# Tuning a minibinder against Kingella kingae Rhs

Our target is the type IV secretion protein Rhs from Kingella kingae: MIFKKQPAHWVRALTAQECQLLRPIFRNSIRYESVRVVCGQFLPLQAAYTAMSPNGSIYLPPALFCDDFANAHTVQKNLFVHECVHVWQYGLGYPVLRCGVCLALQGGYFRQRAYRYQDYLATRTHLSRFNMEQQARMIADYFTLGDEFAEQRKSITPILQTFLQQPNNSALLPTHMRCT

We start from this 74-residue minibinder: DPFLNLVQQILYAAQDWLEDNGRAGFDLGDPEISSEEKRKALKEFAIDVPDENGVLSLDQIDDLLDRMKAAGAY

Here is the predicted structure of the unmutated complex.
């Protein structure tokens, strides 16, 4: 049977430096002391390069795991902030795991279809008009990418205005579960 | 196997949904619960998954559940 109890995983809290990275982004909208970074899979057959954050904690297969993401390369920081957006969504009451099923059934994870937000920046003026993966990629890109992203950051800033002011706001959560 | 990964996502999400809807005593991994009872619960989850524009048809849900059963999910 493929539905079974997860094996024991190596688990840690967020580091002080990780909290310092996240507090300017999420402010008081995440209960940082409750977040767990798990070295292991949430799903027994989870792919070796797939992170999941379905329940307020971050599950990272060994290939993705870092002792401290705050001191890691930009790609690793981008991944970490992306997963922390799902922690944020979950903490505000969003059904992250169920939405992931909905996106997967639409083929949203094929060729990263559900993550593509750039085509919608001209027509969607509020963060809530983006799906949970678009939100996570957009916020991660906004806060972790360097000066080469500066022009795109200008386009994103008005969409993120309410998040930047007060991220502890469930009205920011997606209003739809479409992969586009 | 992409399909088995999807099946696992569905089972874990359905279990989470059951708990959120006051049915925490219904364990999809419990061998004492029949395949018919598990299928009924999975179908209720699949119908109730929030969606404005991406809902599976009833035929697509039945096909998915048939494939999940054939894969040993319930």
């Amino acid at each position: 049977m493929i539905f079974k109890k997860q094996p024991a995983h190596w688990v840690r809290a967020l580091t002080a430096q990780e909290c310092q990275l996240l507090r300017p982004i999420f402010r008081n909208s995440i209960r940082y002391e409750s977040v767990r970074v798990v070295c292991g899979q949430f799903l027994p057959l989870q792919a070796a390069y797939t992170a999941m954050s379905p329940n307020g904690s971050i599950y990272l297969p060994p290939a993705l795991f870092c002792d401290d993401f705050a001191n890691a390369h930009t790609v690793q920081k981008n991944l970490f902030v992306h997963e922390c957006v799902h922690v944020w969504q979950y903490g505000l009451g969003y059904p992250v795991l169920r939405c992931g099923v909905c996106l997967a059934l639409q083929g949203g994870y094929f060729r990263q279809r559900a993550y593509r937000y750039q085509d919608y920046l001209a027509t969607r003026t509020h963060l809530s008009r983006f799906n949970m993966e678009q939100q996570a990629r957009m916020i991660a890109d906004y806060f972790t990418l360097g000066d080469e992203f500066a022009e795109q950051r200008k386009s994103i800033t008005p969409i993120l205005q309410t998040f930047l002011q007060q991220p502890n706001n469930s009205a920011l959560l997606p209003t739809h579960m479409r992969c586009t | 196997d992409p399909f088995l990964n999807l099946v696992q996502q569905i089972l874990y999400a359905a279990q989470d949904w059951l708990e959120d809807n006051g049915r925490a005593g219904f364990d999809l991994g419990d061998p004492e619960i029949s395949s018919e009872e598990k299928r009924k619960a999975l179908k209720e989850f699949a119908i109730d998954v929030p969606d404005e524009n991406g809902v599976l048809s009833l035929d697509q849900i039945d096909d998915l559940l048939d494939r999940m059963k054939a894969a040993g999910a319930y």

The site joins a hydrophobic target loop, Phe42 to Leu45, with a helix carrying Leu97, Arg98, Val101 and Leu105. The binder lays its first helix across both and also reaches the target's Ile2 and Phe3, while its second helix meets Arg98 and Met177.

All structures and outcomes here are computed predictions, untested by experiment. We compare each mutant with the parent sequence, meaning the best design so far, and mutations always refer to the binder.

## 1. G29M/L56P

We begin in the binder's loops, where Gly29 grazes the target's Met1 and Phe3, and Leu56 rests on its Leu105. The mutant ranks lower, so we keep the starting design. No reliable binding pose emerges. Proline may remove a useful hydrophobic contact, but we cannot separate the two mutations.

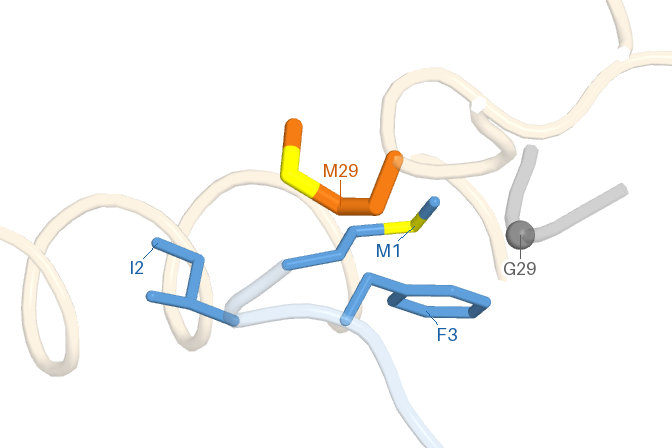
G29M overlaid on the parent's pose, with the old side chain in gray, the new one in orange, and target Met1, Ile2 and Phe3 in blue. Only one of the repeated predictions is pictured each time, with dashes for its possible hydrogen bonds; the text goes by what most predictions agree on, which may be fewer bonds.

## 2. N5F

Asn5, in the binder's first helix, only brushes the target's Leu43, Leu45 and Gln46. Phenylalanine here is predicted to bind better, and N5F joins the parent sequence. The ring packs against all three residues and target Met52, while binder Val49 gains contact with target Cys102. A hydrophobic ring probably covers this greasy patch better than a small polar amide can.

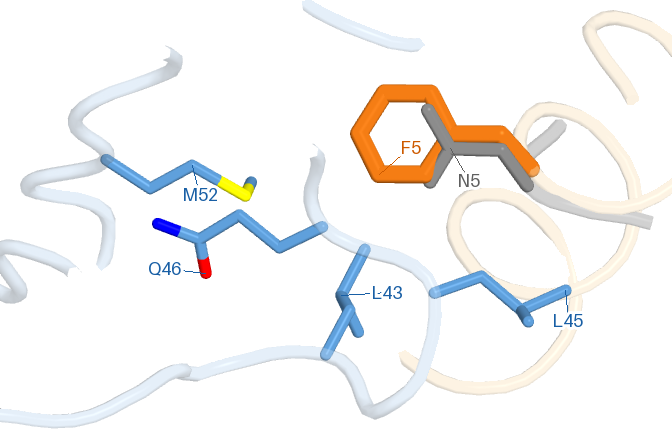
N5F with target Leu43, Leu45, Gln46 and Met52.

## 3. Q9M

One turn along, binder Gln9 lightly touches the target's Leu43, Gly100, Val101 and Ala104. With methionine the ranking is essentially unchanged, and we keep glutamine. Met9 does settle against the first three. Binder Gln8 also gains a hydrogen bond to the backbone of target Ile2, and binder Val49 meets target Arg98. Added contacts evidently need not bring a net gain.

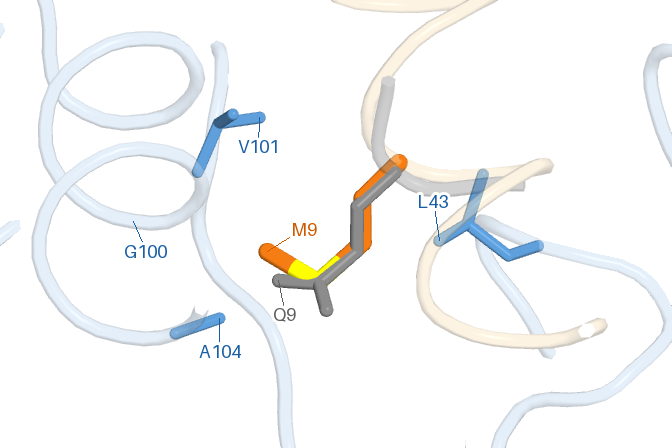
Q9M with target Leu43, Gly100, Val101 and Ala104.

## 4. Q8G

Gln8, on the same binder helix, lies against the target's Leu43, Pro44 and Leu45 and hydrogen-bonds to the Leu45 backbone. Glycine is strongly disfavored by the calculation, which can no longer place the binder with confidence. The mutation likely costs both the packing and the hydrogen bond, and may loosen the helix too.

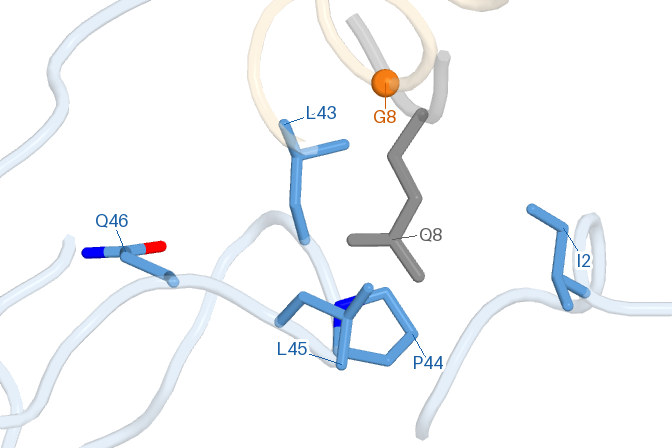
Q8G overlaid on the parent's pose, with target Ile2 and Leu43 to Gln46.

## 5. A73V

Ala73, in the binder's tail, skims the target's Met1 and Ile2. The predicted effect of valine is negative, and the pose is uncertain. Perhaps there is little room for a larger side chain, though such light contacts explain little.

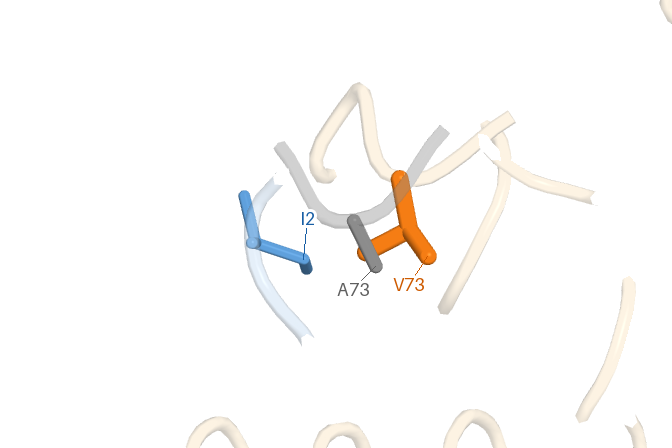
A73V with target Ile2.

## 6. Q15G

Back in the first helix, binder Gln15 leans on the target's Phe3. The glycine mutant ranks far lower and has no dependable pose. Glutamine may offer a suitably sized contact along with helix stability, and glycine would supply neither.

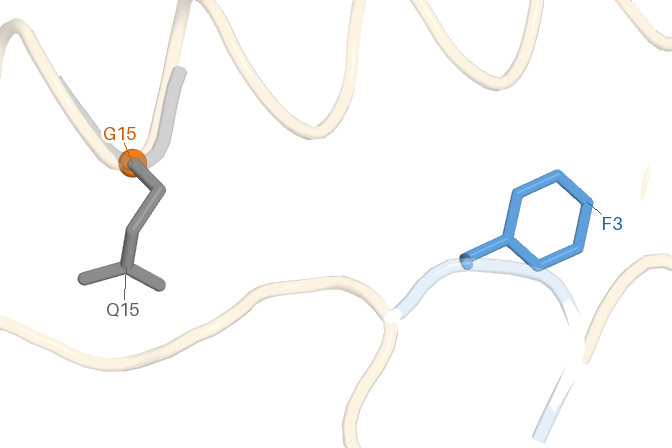
Q15G with target Phe3.

## 7. G72L

Gly72, in the binder's tail, makes no consistent contact with the target. Leucine is computed to be highly unfavorable, leaving the complex unresolved. Contacts do not account for this; possibly the tail needs glycine's small size or backbone freedom.

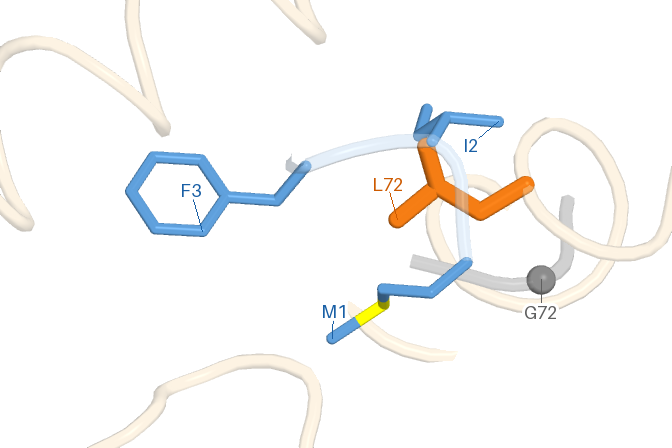
G72L overlaid on the parent's pose, with target Met1, Ile2 and Phe3.

## 8. F5K

We return to binder Phe5, which covers the target's Leu43, Leu45, Gln46 and Met52. The lysine mutant is predicted to bind much worse. We have no trustworthy pose, but the likely cost is trading a ring for a charge in largely nonpolar surroundings.

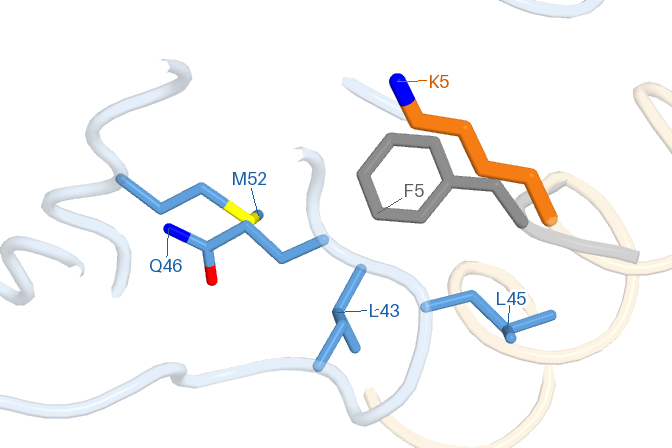
F5K with target Leu43, Leu45, Gln46 and Met52.

## 9. W17D/E52W

Trp17, in the binder's first helix, just reaches target Arg98, and Glu52, in its second, forms a salt bridge with target Arg178. Together the mutations have a large negative predicted effect, and the binder's placement becomes unclear. Tryptophan cannot keep the salt bridge, and aspartate tends to weaken helices, so either could be responsible.

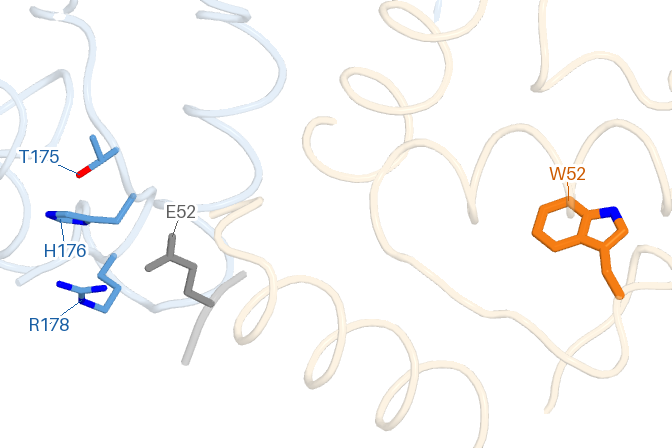
E52W overlaid on the parent's pose, with target Thr175, His176 and Arg178.

## 10. Q15F

Now binder Gln15, resting on target Phe3, becomes aromatic itself. The calculation strongly disfavors this mutant and settles on no clear pose. Since glycine also fares badly, the position may depend on glutamine's polarity or moderate size.

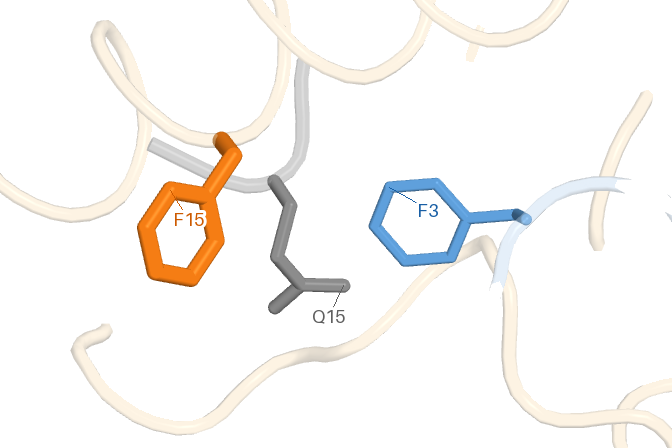
Q15F overlaid on the parent's pose, with target Phe3.

## 11. D48P/V49M

In the binder's second helix, Asp48 forms a salt bridge with target Arg98, and Val49 sits against target Cys102. This pair ranks far lower, with no reliable new contacts to inspect. Proline removes the charge and probably distorts the helix, although methionine may contribute as well.

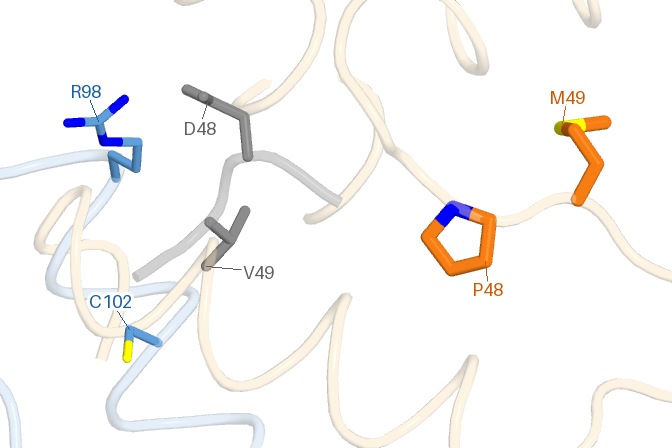
D48P/V49M overlaid on the parent's pose, with target Arg98 and Cys102.

## 12. A73Q

Binder Ala73, in glancing contact with target Met1 and Ile2, now takes a polar side chain. Glutamine is computed to be very unfavorable, and the pose is doubtful. Taken with valine, this suggests that small size matters here.

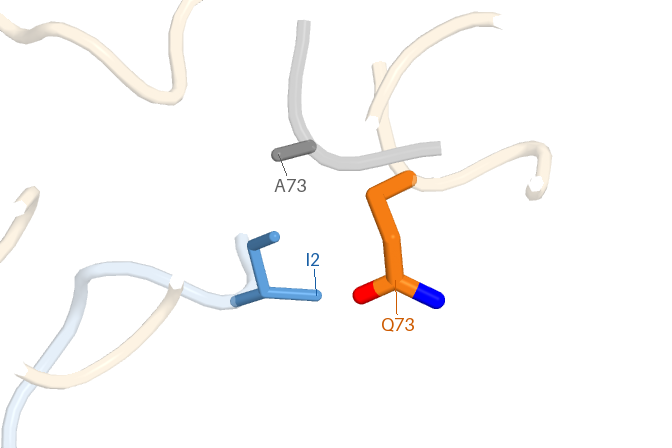
A73Q with target Ile2.

## 13. G29Y/A73V

Here two binder loop residues change: Gly29, which grazes target Phe3, and Ala73, which skims target Met1 and Ile2. Predicted binding is much worse, with no well-defined complex. The drop exceeds that for A73V alone, so tyrosine probably adds a penalty, perhaps by restricting the loop.

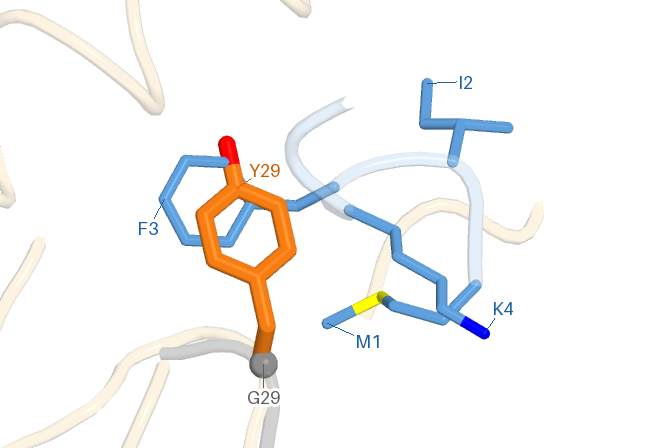
G29Y overlaid on the parent's pose, with target Met1 to Lys4.

## 14. F5W

Next we enlarge the ring of binder Phe5, which contacts target Leu43, Leu45, Gln46 and Met52. Tryptophan ranks lower, so phenylalanine stays. The pose is uncertain, but the loss is milder than with lysine, suggesting a patch that prefers a hydrophobic group of limited size.

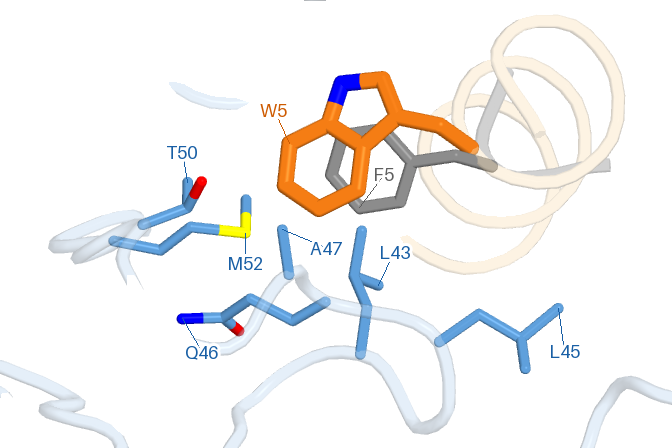
F5W with target Leu43, Leu45, Gln46, Ala47, Thr50 and Met52.

## 15. Q9F/E52D

Binder Gln9 still only brushes target Leu43, Gly100, Val101 and Ala104, while binder Glu52 pairs with target Arg178. The double mutant is favored by the calculation, and both mutations enter the parent sequence.

Phe9 packs against all four of those neighbors plus target Met52 and Leu97. Asp52 keeps the salt bridge, touches target His176 and hydrogen-bonds to the backbone of target Met177. Elsewhere, binder Asp16 gains contact with Leu97, while binder Phe5 and Ile10 lose Met52 and Val101, respectively. The ring may fill the space between the target's loop and helix more fully than methionine, but neither mutation is tested alone, so we cannot assign the credit.

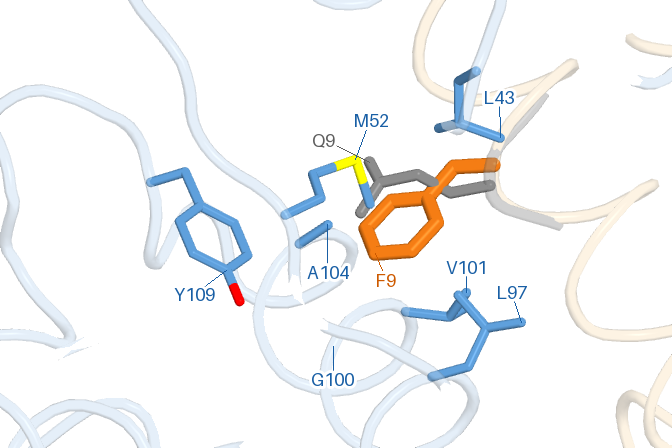
Q9F with target Leu43, Met52, Leu97, Gly100, Val101, Ala104 and Tyr109.

## 16. P50L

Pro50, in the binder's second helix, rests on target Met177. Leucine ranks far higher and is carried forward.

Leu50 lies against the target's Cys102 and Leu105 instead. Target Arg98 gains packing from binder Ala13 and salt bridges from binder Asp16 and Asp20, while losing its bridge to Asp48. Binder Gln15 and Val49 also let go of target Phe3 and Cys102, respectively. Replacing proline plausibly relaxes the helix and lets the binder reseat around a new hydrophobic contact.

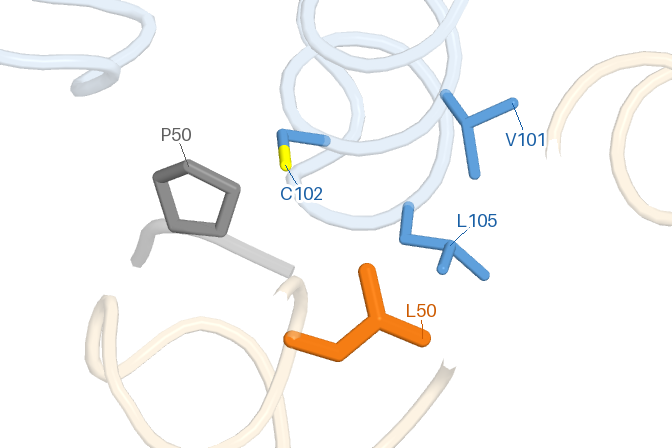
P50L with the old binder overlaid on the new pose, beside target Val101, Cys102 and Leu105.

## What this target wants

The best design carries N5F/Q9F/P50L/E52D and ranks far above the start, with a confidently predicted interface: DPFLFLVQFILYAAQDWLEDNGRAGFDLGDPEISSEEKRKALKEFAIDVLDDNGVLSLDQIDDLLDRMKAAGAY

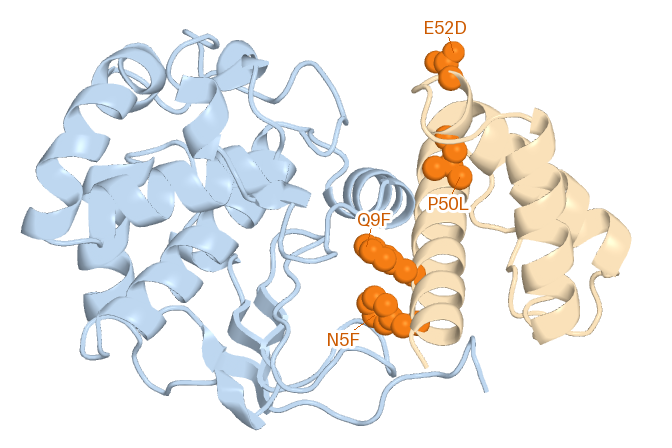
The whole final complex, with the target in pale blue, the binder in pale orange and the mutated side chains as orange spheres.

The predictions favor a first helix that grips the target's hydrophobic loop. On the binder, that means phenylalanine at position 5, Gln8 for its hydrogen bond to the Leu45 backbone, Tyr12 against Phe42 to Pro44, and Phe9 spanning loop and helix. Phe9 arrives together with Asp52, whose contacts do not persist in the final model.

Along the target's helix, the models favor aliphatic side chains: binder Leu6, Leu50 and Leu64 meet Leu105, and Leu50 and Val55 meet Cys102. Target Arg98 takes acidic partners, Asp16 and Asp20, with packing from binder Ala13, Trp17, Phe45 and Val49.

The calculations disfavor lysine or tryptophan at binder position 5, glycine at 8, glycine or phenylalanine at 15, and the larger residues tried at 72 and 73. New prolines and bulk at position 29 also look risky, though that evidence comes only from double mutants.